User: The target is a bacterial 4Fe-4S dicluster domain-containing protein.

Target sequence: MARYGMVIDLRRCIGCDACNIGCKGENNVQTGFFWAHHIQRSDGAFPNPTYTYIPTLCNHCENPPCVEACPVTPKAIFQTEDGIVMHSAERCIGCQMCQDDCPYGVIFYNEWDEETHPAWRTEEAMDLTARVGGDVIPYSNPDPGLTYEAIRRSDIVEKCTFCHHRVQAGQLPRCVEVCPAVARVFGDLDDPESDVSRLLRENEHFVLKPEEGTNPKVFYIQQFGQKASA

Starting binder sequence: SEDEEEIEEIMDEQYEKLKEFKEENEDNEELDEEEIYFRMKQIGNPYVKYIREKFDLSKEEKFEYYERMAEILIEVAEEGR

Co-folded model of the target and the binder:
């Protein structure tokens, strides 16, 4: 039984956001939000600023507070046997308790509003394209069978699924596949021969908010020789 | 308490609205059972949001009320099956 996790090598990441855009396209994420974020910070002063970019996503925690928070039976947010934290749109009632309990801010409530939707064909299409990955939110994908099956419902929560549908088909998560810097590595944390396990063994790494006790399965390799090397 | 009584009234209204929708659509050949169920959740969701926004409930109280609201949805959806 696999135990899936991810390493994001910040030494290789170029901050291009291809991962978030790929995720939106793969998962047909609605206008107005992404299933992932990034932490972005500029420190210092010209001509020697420092720039920090940390892409974030659901950590698929070993001890997920979002699962514990879900009041629906059977739970709408649940952990699979291979350690992926999944969401059932069918079971979800939109109470947002899981969103409230996630310390990473990576569970999203889909409050789609028809009043904001009519602008999707305006000259502001550049902004809408960045949000939805297409021409028209309900009609943006010309492959109606696949896209319509993936159309997101409003008034429920949504989250990263480690692209479970791709993983079950022997493929990599889209965010891993599209990364031009090859900064993301996904695999079985219990297989010592996997690339993900090798990277964790060979490099210093960290997780976000370890004090929360969630035991994240997304790990970060920070740039060697940084000022905090002491 | 006064909040408990108000919340119970909100949940009763949820039940009545869900039941009205289910009965109005039992013979609707344009909607399958999956679509009816999703529309029932859309009917119920404003009540969940109202309780979340209006009352200063503990996490334990929210869990219990939302659990009951989910049970109401399932009960109405499964009536007459």
């Amino acid at each position: 039984m696999a135990r899936y996790g991810m390493v994001i090598d910040l030494r290789r990441c170029i901050g291009c956001d291809a991962c978030n855009i790929g995720c939106k396209g793969e998962n047909n994420v609605q206008t107005g939000f992404f299933w992932a974020h990034h932490i972005q910070r500029s420190d210092g002063a010209f001509p020697n600023p420092t720039y920090t970019y940390i892409p974030t996503l659901c950590n698929h925690c070993e001890n997920p507070p979002c699962v514990e928070a879900c009041p629906v039976t059977p739970k709408a947010i649940f952990q699979t046997e291979d350690g992926i934290v999944m969401h059932s749109a069918e079971r979800c009632i939109g109470c947002q308790m899981c969103q409230d309990d996630c310390p990473y801010g990576v569970i999203f409530y889909n409050e789609w509003d028809e009043e904001t939707h009519p602008a999707w064909r305006t000259e502001e299409a550049m902004d809408l394209t960045a949000r939805v990955g297409g021409d028209v939110i309900p009609y943006s994908n010309p492959d109606p069978g696949l896209t319509y099956e993936a159309i997101r419902r409003s008034d429920i929560v949504e989250k990263c699924t480690f692209c479970h549908h791709r993983v079950q088909a022997g493929q990599l998560p889209r965010c891993v596949e599209v990364c031009p810097a090859v900064a993301r590595v996904f695999g079985d944390l219990d297989d010592p021969e996997s690339d993900v396990s090798r990277l964790l063994r060979e490099n210093e790494h960290f997780v976000l908010k370890p004090e929360e006790g969630t035991n994240p399965k997304v790990f970060y390799i920070q740039q060697f020789g940084q000022k905090a090397s002491a | 308490s006064e909040d408990e009584e108000e919340i119970e009234e909100i949940m009763d209204e949820q039940y009545e609205k869900l039941k009205e929708f289910k009965e109005e659509n039992e013979d609707n050949e344009e909607l399958d059972e999956e679509e009816i169920y999703f529309r029932m959740k859309q009917i119920g969701n404003p009540y969940v949001k109202y309780i979340r926004e209006k009352f200063d409930l503990s996490k334990e109280e929210k869990f219990e009320y939302y659990e009951r609201m989910a049970e109401i949805l399932i009960e109405v959806a499964e009536e007459g099956r």

Advisor: Every structure and binding outcome discussed here is a computational prediction, not a measurement.

User: How does binding shift, if at all, with the binder substitutions Arg52 to Leu and Ala70 to Arg?

Advisor: Predicted binding drops sharply, with no reliable pose. In the starting binder, Arg52 hydrogen-bonds to the target's Gln96 and Cys95 backbone and forms a salt bridge with its Asp100, which leucine cannot do. Arginine may also crowd target Ile93, where Ala70 rests.

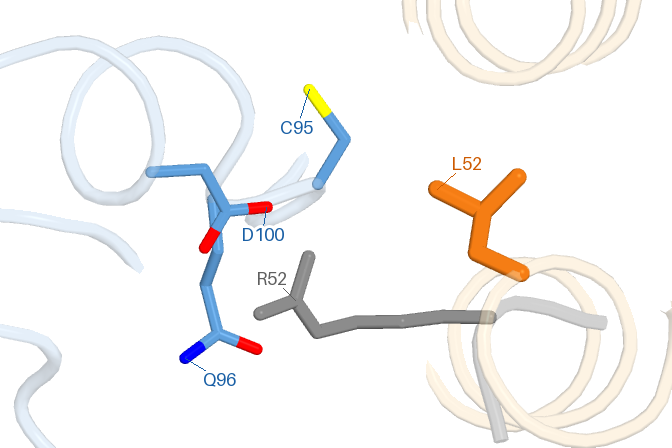
Arg52 to Leu, overlaid on the earlier pose, with the old side chain gray, the new one orange and target Cys95, Gln96 and Asp100 blue. Here and below, any dashes link polar atoms that lie close in one sampled model; only those that persist from model to model count as bonds in the text.

User: How do Val48 to Asn and Lys59 to Arg change affinity?

Advisor: Predicted affinity stays about level, so the starting binder remains the best design so far. Polar Asn48 gives up valine's contact with target Cys95, while Arg59 preserves the salt bridge to target Asp101.

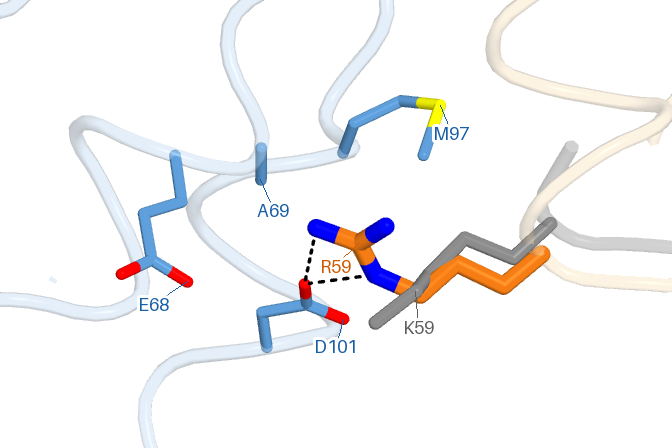
Lys59 to Arg, with target Met97 and Asp101.

User: Is binding tighter or looser with Glu67 to Ala, Ala70 to Pro and Ile74 to Thr?

Advisor: Much looser, the prediction says. Positions 67 and 74 hardly reach the target to begin with. Pro70 touches target Val72 instead of Ile93, and may distort its own helix, since proline lacks a backbone hydrogen-bond donor.

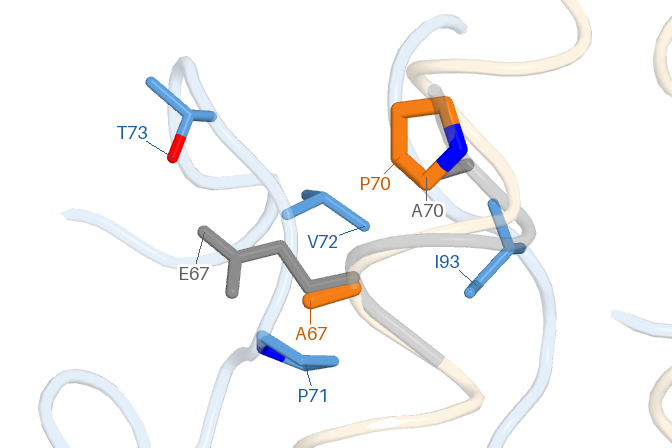
Ala70 to Pro and Glu67 to Ala, with target Pro71, Val72 and Ile93.

User: Which way does binding move with Gln42 to Thr, Lys49 to Asn and Phe63 to Glu?

Advisor: It is predicted to weaken. Position 42 stays peripheral, and Asn49 trades a salt bridge with target Glu111 for a hydrogen bond to Gln96. Glu63 touches target Met97 but leaves Ala69, Cys70 and Pro71, a nonpolar patch that probably suits a ring better than a charge.

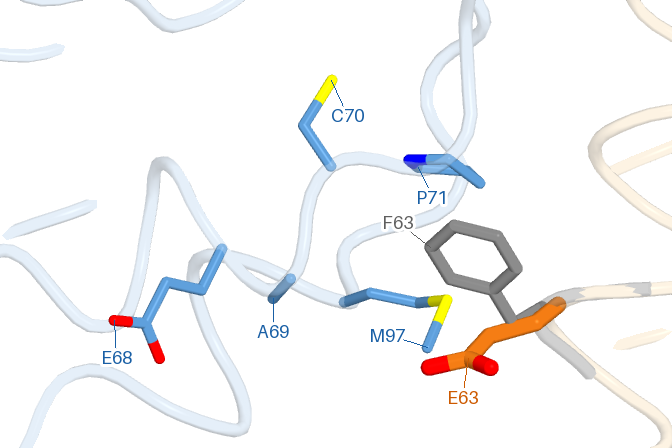
Phe63 to Glu, with target Ala69, Cys70, Pro71 and Met97.

User: What do Glu34 to Leu, Lys41 to Met and Lys49 to Ala do to affinity?

Advisor: Predicted affinity falls steeply, and placement becomes uncertain. Glu34 only grazes the target, but methionine cannot reproduce Lys41's hydrogen bonds to the backbone of target Ala89, Glu90 and Cys92, and Ala49 cannot pair with target Glu111.

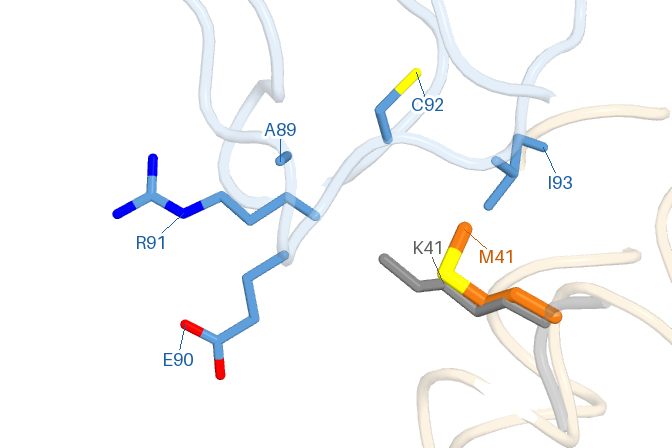
Lys41 to Met, overlaid on the earlier pose, with target Ala89, Glu90 and Cys92.

User: Does a candidate with Asn45 to Ser and Arg52 to Leu bind more tightly or more loosely?

Advisor: Far more loosely in the prediction, with no dependable pose. Leucine again removes arginine's polar bonding, and serine may be too short to replace Asn45's hydrogen bonds to target Tyr109 and the Ile93 and Asp155 backbone.

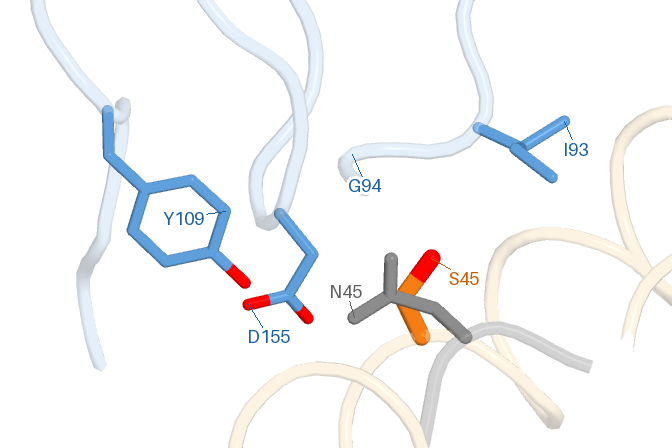
Asn45 to Ser, with target Ile93, Tyr109 and Asp155.

User: How does binding shift with Tyr66 to Trp and Ile74 to Met?

Advisor: Downward, as modelled. Trp66 still lies against target Pro71, Cys95 and Met97, and Met74 makes no lasting contact. The binder's Lys41, Asn45 and Arg52 lose hydrogen bonds, so the larger ring may disturb the fit.

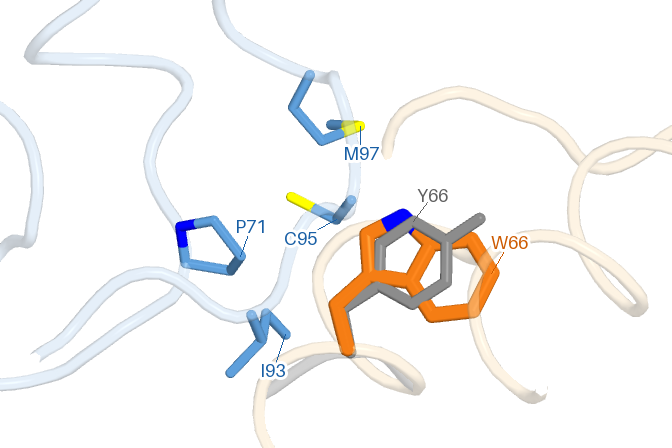
Tyr66 to Trp, with target Pro71, Cys95 and Met97.

User: How do Lys49 to Tyr, Arg52 to His and Phe63 to Val affect affinity?

Advisor: They are expected to lower it greatly, leaving no trustworthy pose. Together they remove the positive charges that pair with target Glu111 and Asp100 and the ring covering target Ala69 to Pro71.

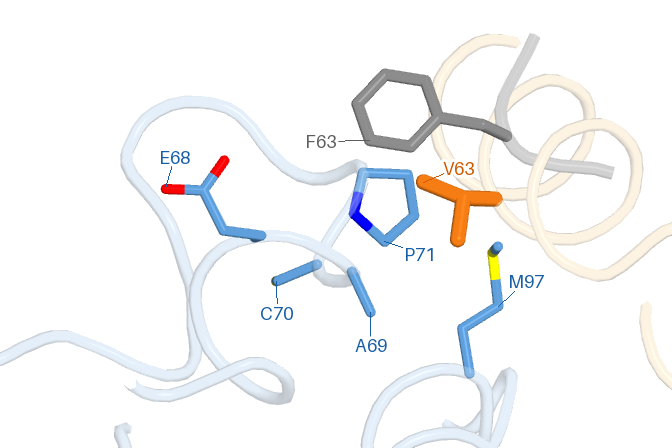
Phe63 to Val, overlaid on the earlier pose, with target Ala69, Cys70 and Pro71.

User: Do Lys41 to Arg and Ala70 to Ile tighten or loosen binding?

Advisor: They loosen it in the model. Arg41 touches target Arg91 and still bonds to the Glu90 backbone, but lets go of Ala89 and Cys92. Ile70 keeps contact with target Ile93, while the binder's Asn45 changes partners, perhaps to accommodate the extra bulk.

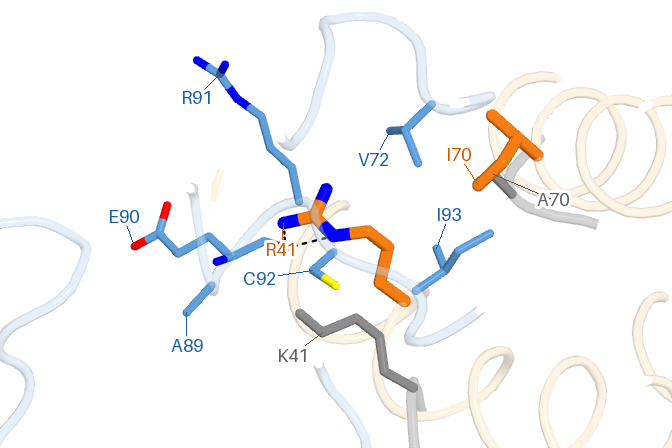
Lys41 to Arg and Ala70 to Ile, with target Glu90, Arg91 and Ile93.

User: Where does binding go with Phe38 to Ala, Gly44 to His and Lys59 to Arg?

Advisor: Predicted binding rises, making this the best design so far, with all three carried forward. Ala38 largely releases target Arg153, and Arg59 keeps lysine's contacts with target Met97 and Asp101. His44 reaches target Ile93, where glycine offers no side chain. That added packing may help, though no candidate isolates it.

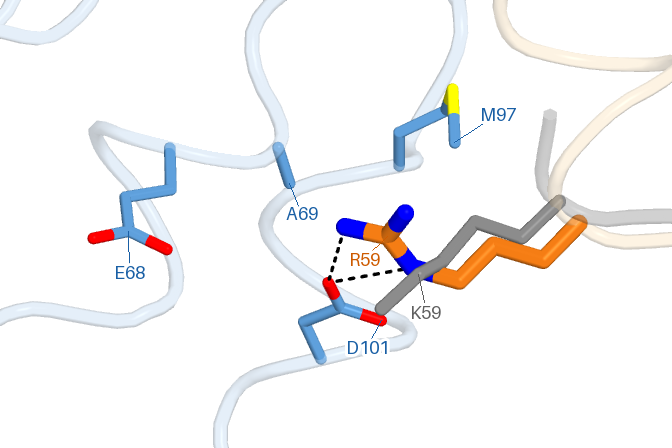
Lys59 to Arg, with target Met97 and Asp101.

User: On that design, how do Arg52 to His and Phe63 to Met change affinity?

Advisor: Computed affinity drops a long way. His52 still bonds to the target's Cys95 backbone, but the salt bridge to Asp100 becomes a hydrogen bond. Met63 retains target Pro71 and Met97 and loses Ala69. Charge and ring shape may both matter.

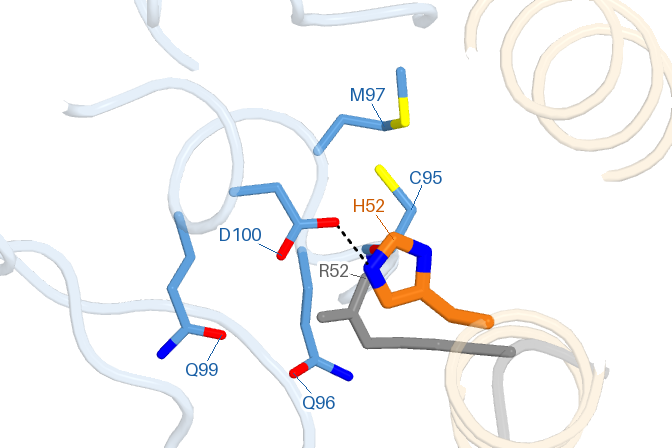
Arg52 to His, with target Cys95, Gln96 and Asp100.

User: Is the hold tighter or looser with Lys62 to Ile and Phe63 to Ile?

Advisor: The predicted hold is much looser, and the pose unresolved. Lys62 lies along target Met97 and pairs with Asp100. Isoleucine cannot supply that charge, and at 63 it probably covers less nonpolar surface than phenylalanine.

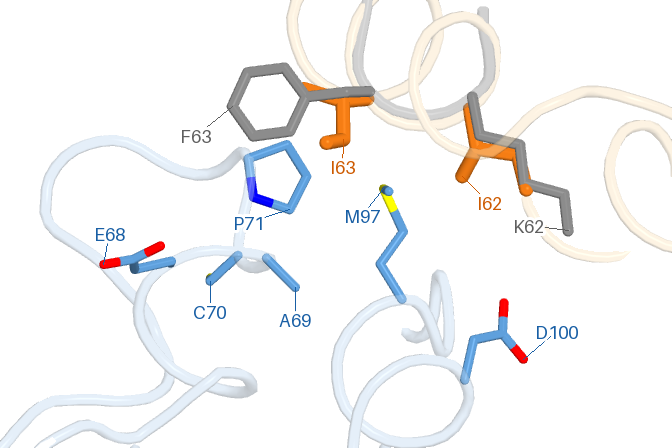
Phe63 to Ile and Lys62 to Ile, overlaid on the earlier pose, with target Pro71, Met97 and Asp100.

User: How does binding respond to Pro46 to Leu and Glu67 to Pro?

Advisor: It falls sharply in the prediction, with no clear placement. The original residues only brush target Asp155 and Pro71, respectively, so contacts explain little. Moving proline between helices may alter the binder's shape.

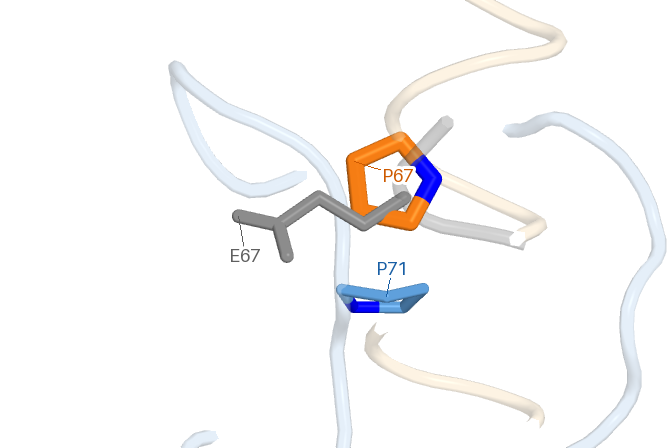
Glu67 to Pro, with target Pro71.

User: What happens to affinity with Ala38 to Tyr, Tyr66 to His and Ala70 to Gly?

Advisor: Modelled affinity is far lower, although Tyr38 regains contact with target Arg153. His66 keeps the same neighbors, target Pro71, Cys95 and Met97, but may be too polar for them. Gly70 nearly loses target Ile93 and may loosen its helix.

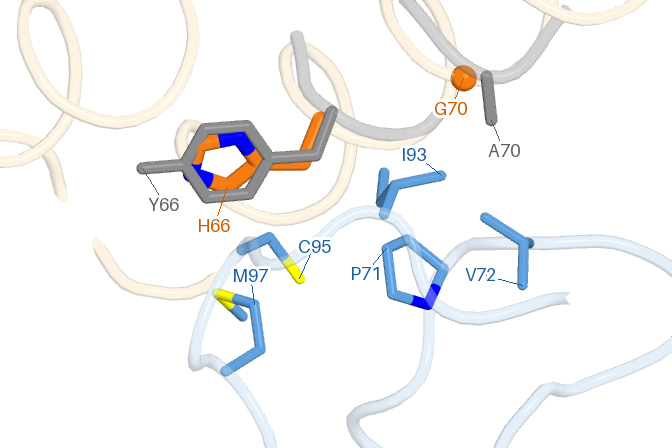
Tyr66 to His and Ala70 to Gly, with target Pro71, Ile93, Cys95 and Met97.

User: Do Arg52 to Gln and Phe63 to Val give tighter or looser binding?

Advisor: Much looser binding is predicted, without a credible pose. Glutamine can hydrogen-bond but has no charge for target Asp100, and valine lacks phenylalanine's reach across target Ala69, Pro71 and Met97.

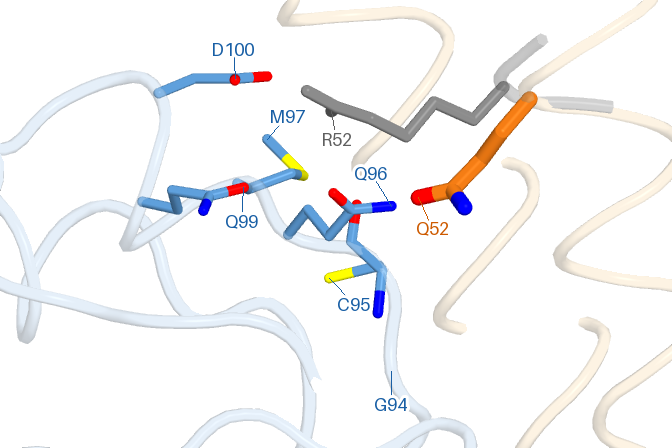
Arg52 to Gln, with target Cys95, Gln96 and Asp100.

User: Does binding shift with Lys41 to Glu and Arg59 to Lys?

Advisor: Hardly, according to the prediction, so neither is kept. Glu41 abandons the backbone of target Ala89, Glu90 and Cys92 but forms a salt bridge with target Arg153, which may compensate. Lys59 still pairs with target Asp101.

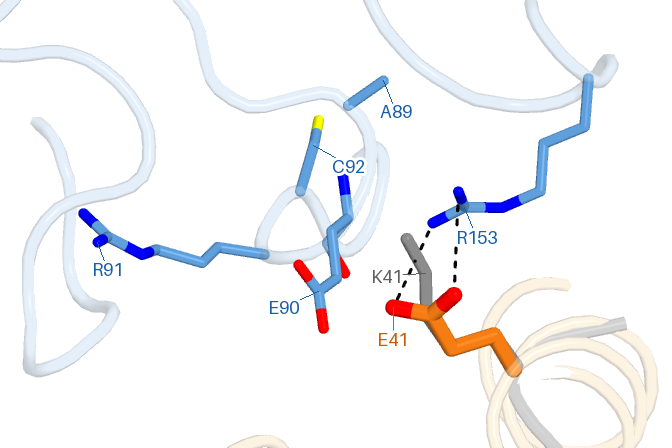
Lys41 to Glu, with target Ala89, Glu90, Cys92 and Arg153.

User: How do Ala38 to Tyr and Tyr66 to Phe change affinity?

Advisor: They raise predicted affinity, and both join the best design so far. Tyr38 rests against target Arg153, whose charge can favor an aromatic ring. Phe66 keeps target Pro71, Cys95 and Met97, a nonpolar group that may prefer a ring without a hydroxyl. Their separate contributions are unknown.

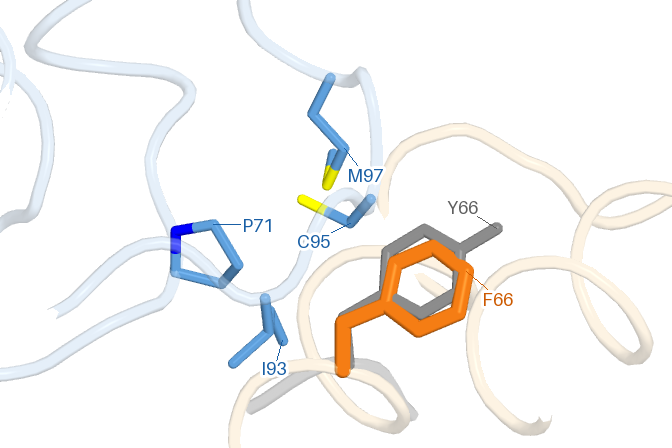
Tyr66 to Phe, with target Pro71, Cys95 and Met97.

User: Against that design, is binding tighter or looser with Asn45 to Gln and Phe63 to Val?

Advisor: Far looser, as computed. Gln45 finds hydrogen bonds to target Tyr109 and the Gly94 backbone in place of asparagine's to the Asp155 backbone. Val63 loses target Ala69, Cys70 and Pro71 and scarcely reaches Met97, which is the likelier cost.

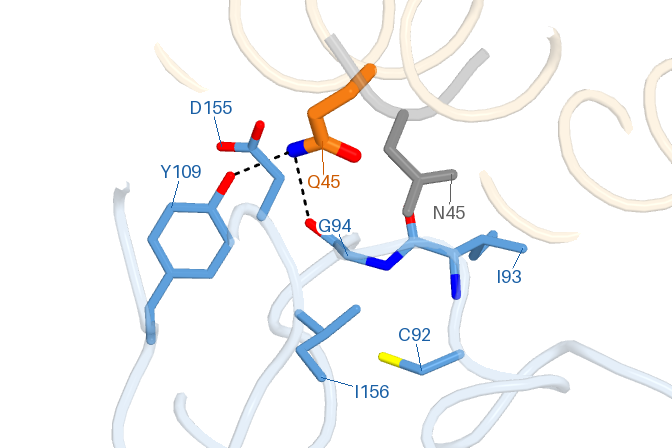
Asn45 to Gln, with target Gly94, Tyr109 and Asp155.

User: Which design is best overall?

Advisor: The one carrying Phe38 to Tyr, Gly44 to His, Lys59 to Arg and Tyr66 to Phe. It is predicted to bind far better than the starting binder, with a confidently modelled interface.

Final sequence: SEDEEEIEEIMDEQYEKLKEFKEENEDNEELDEEEIYYRMKQIHNPYVKYIREKFDLSREEKFEYFERMAEILIEVAEEGR

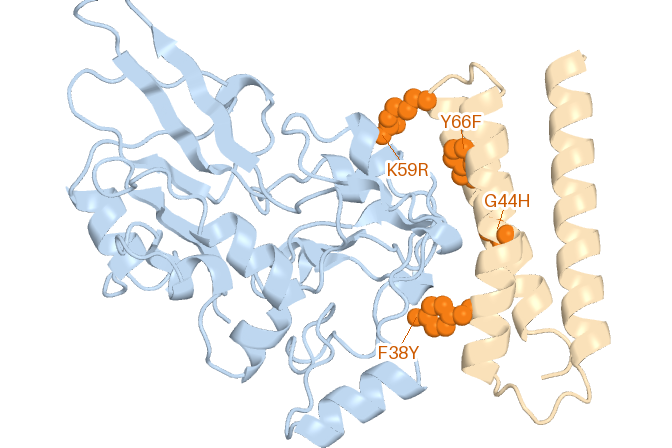
The final complex, with the target pale blue, the binder pale orange and side chains that differ from the start as orange spheres.

User: What does this target want from a binder?

Advisor: The predictions favor a nonpolar core flanked by charged and polar contacts, though substitutions come in groups, so individual roles are inferred. The binder's Phe63 and Phe66 cover the target's surface around Pro71 and Met97, while His44, Val48 and a small Ala70 meet target Ile93.

Positive side chains suit the target's acids: Arg52 and Lys62 for Asp100, Lys49 for Glu111, and arginine or lysine at 59 for Asp101. The binder's Lys41 and Asn45 hydrogen-bond to the target's backbone, although glutamate at 41 appears tolerable by pairing with target Arg153, which the final design meets with Tyr38.

Above all, the predictions argue against replacing Arg52 or Phe63, since every candidate that does so fares worse. They also disfavor tryptophan or histidine at 66, glycine or bulky residues at 70, and new prolines in the helix carrying those positions.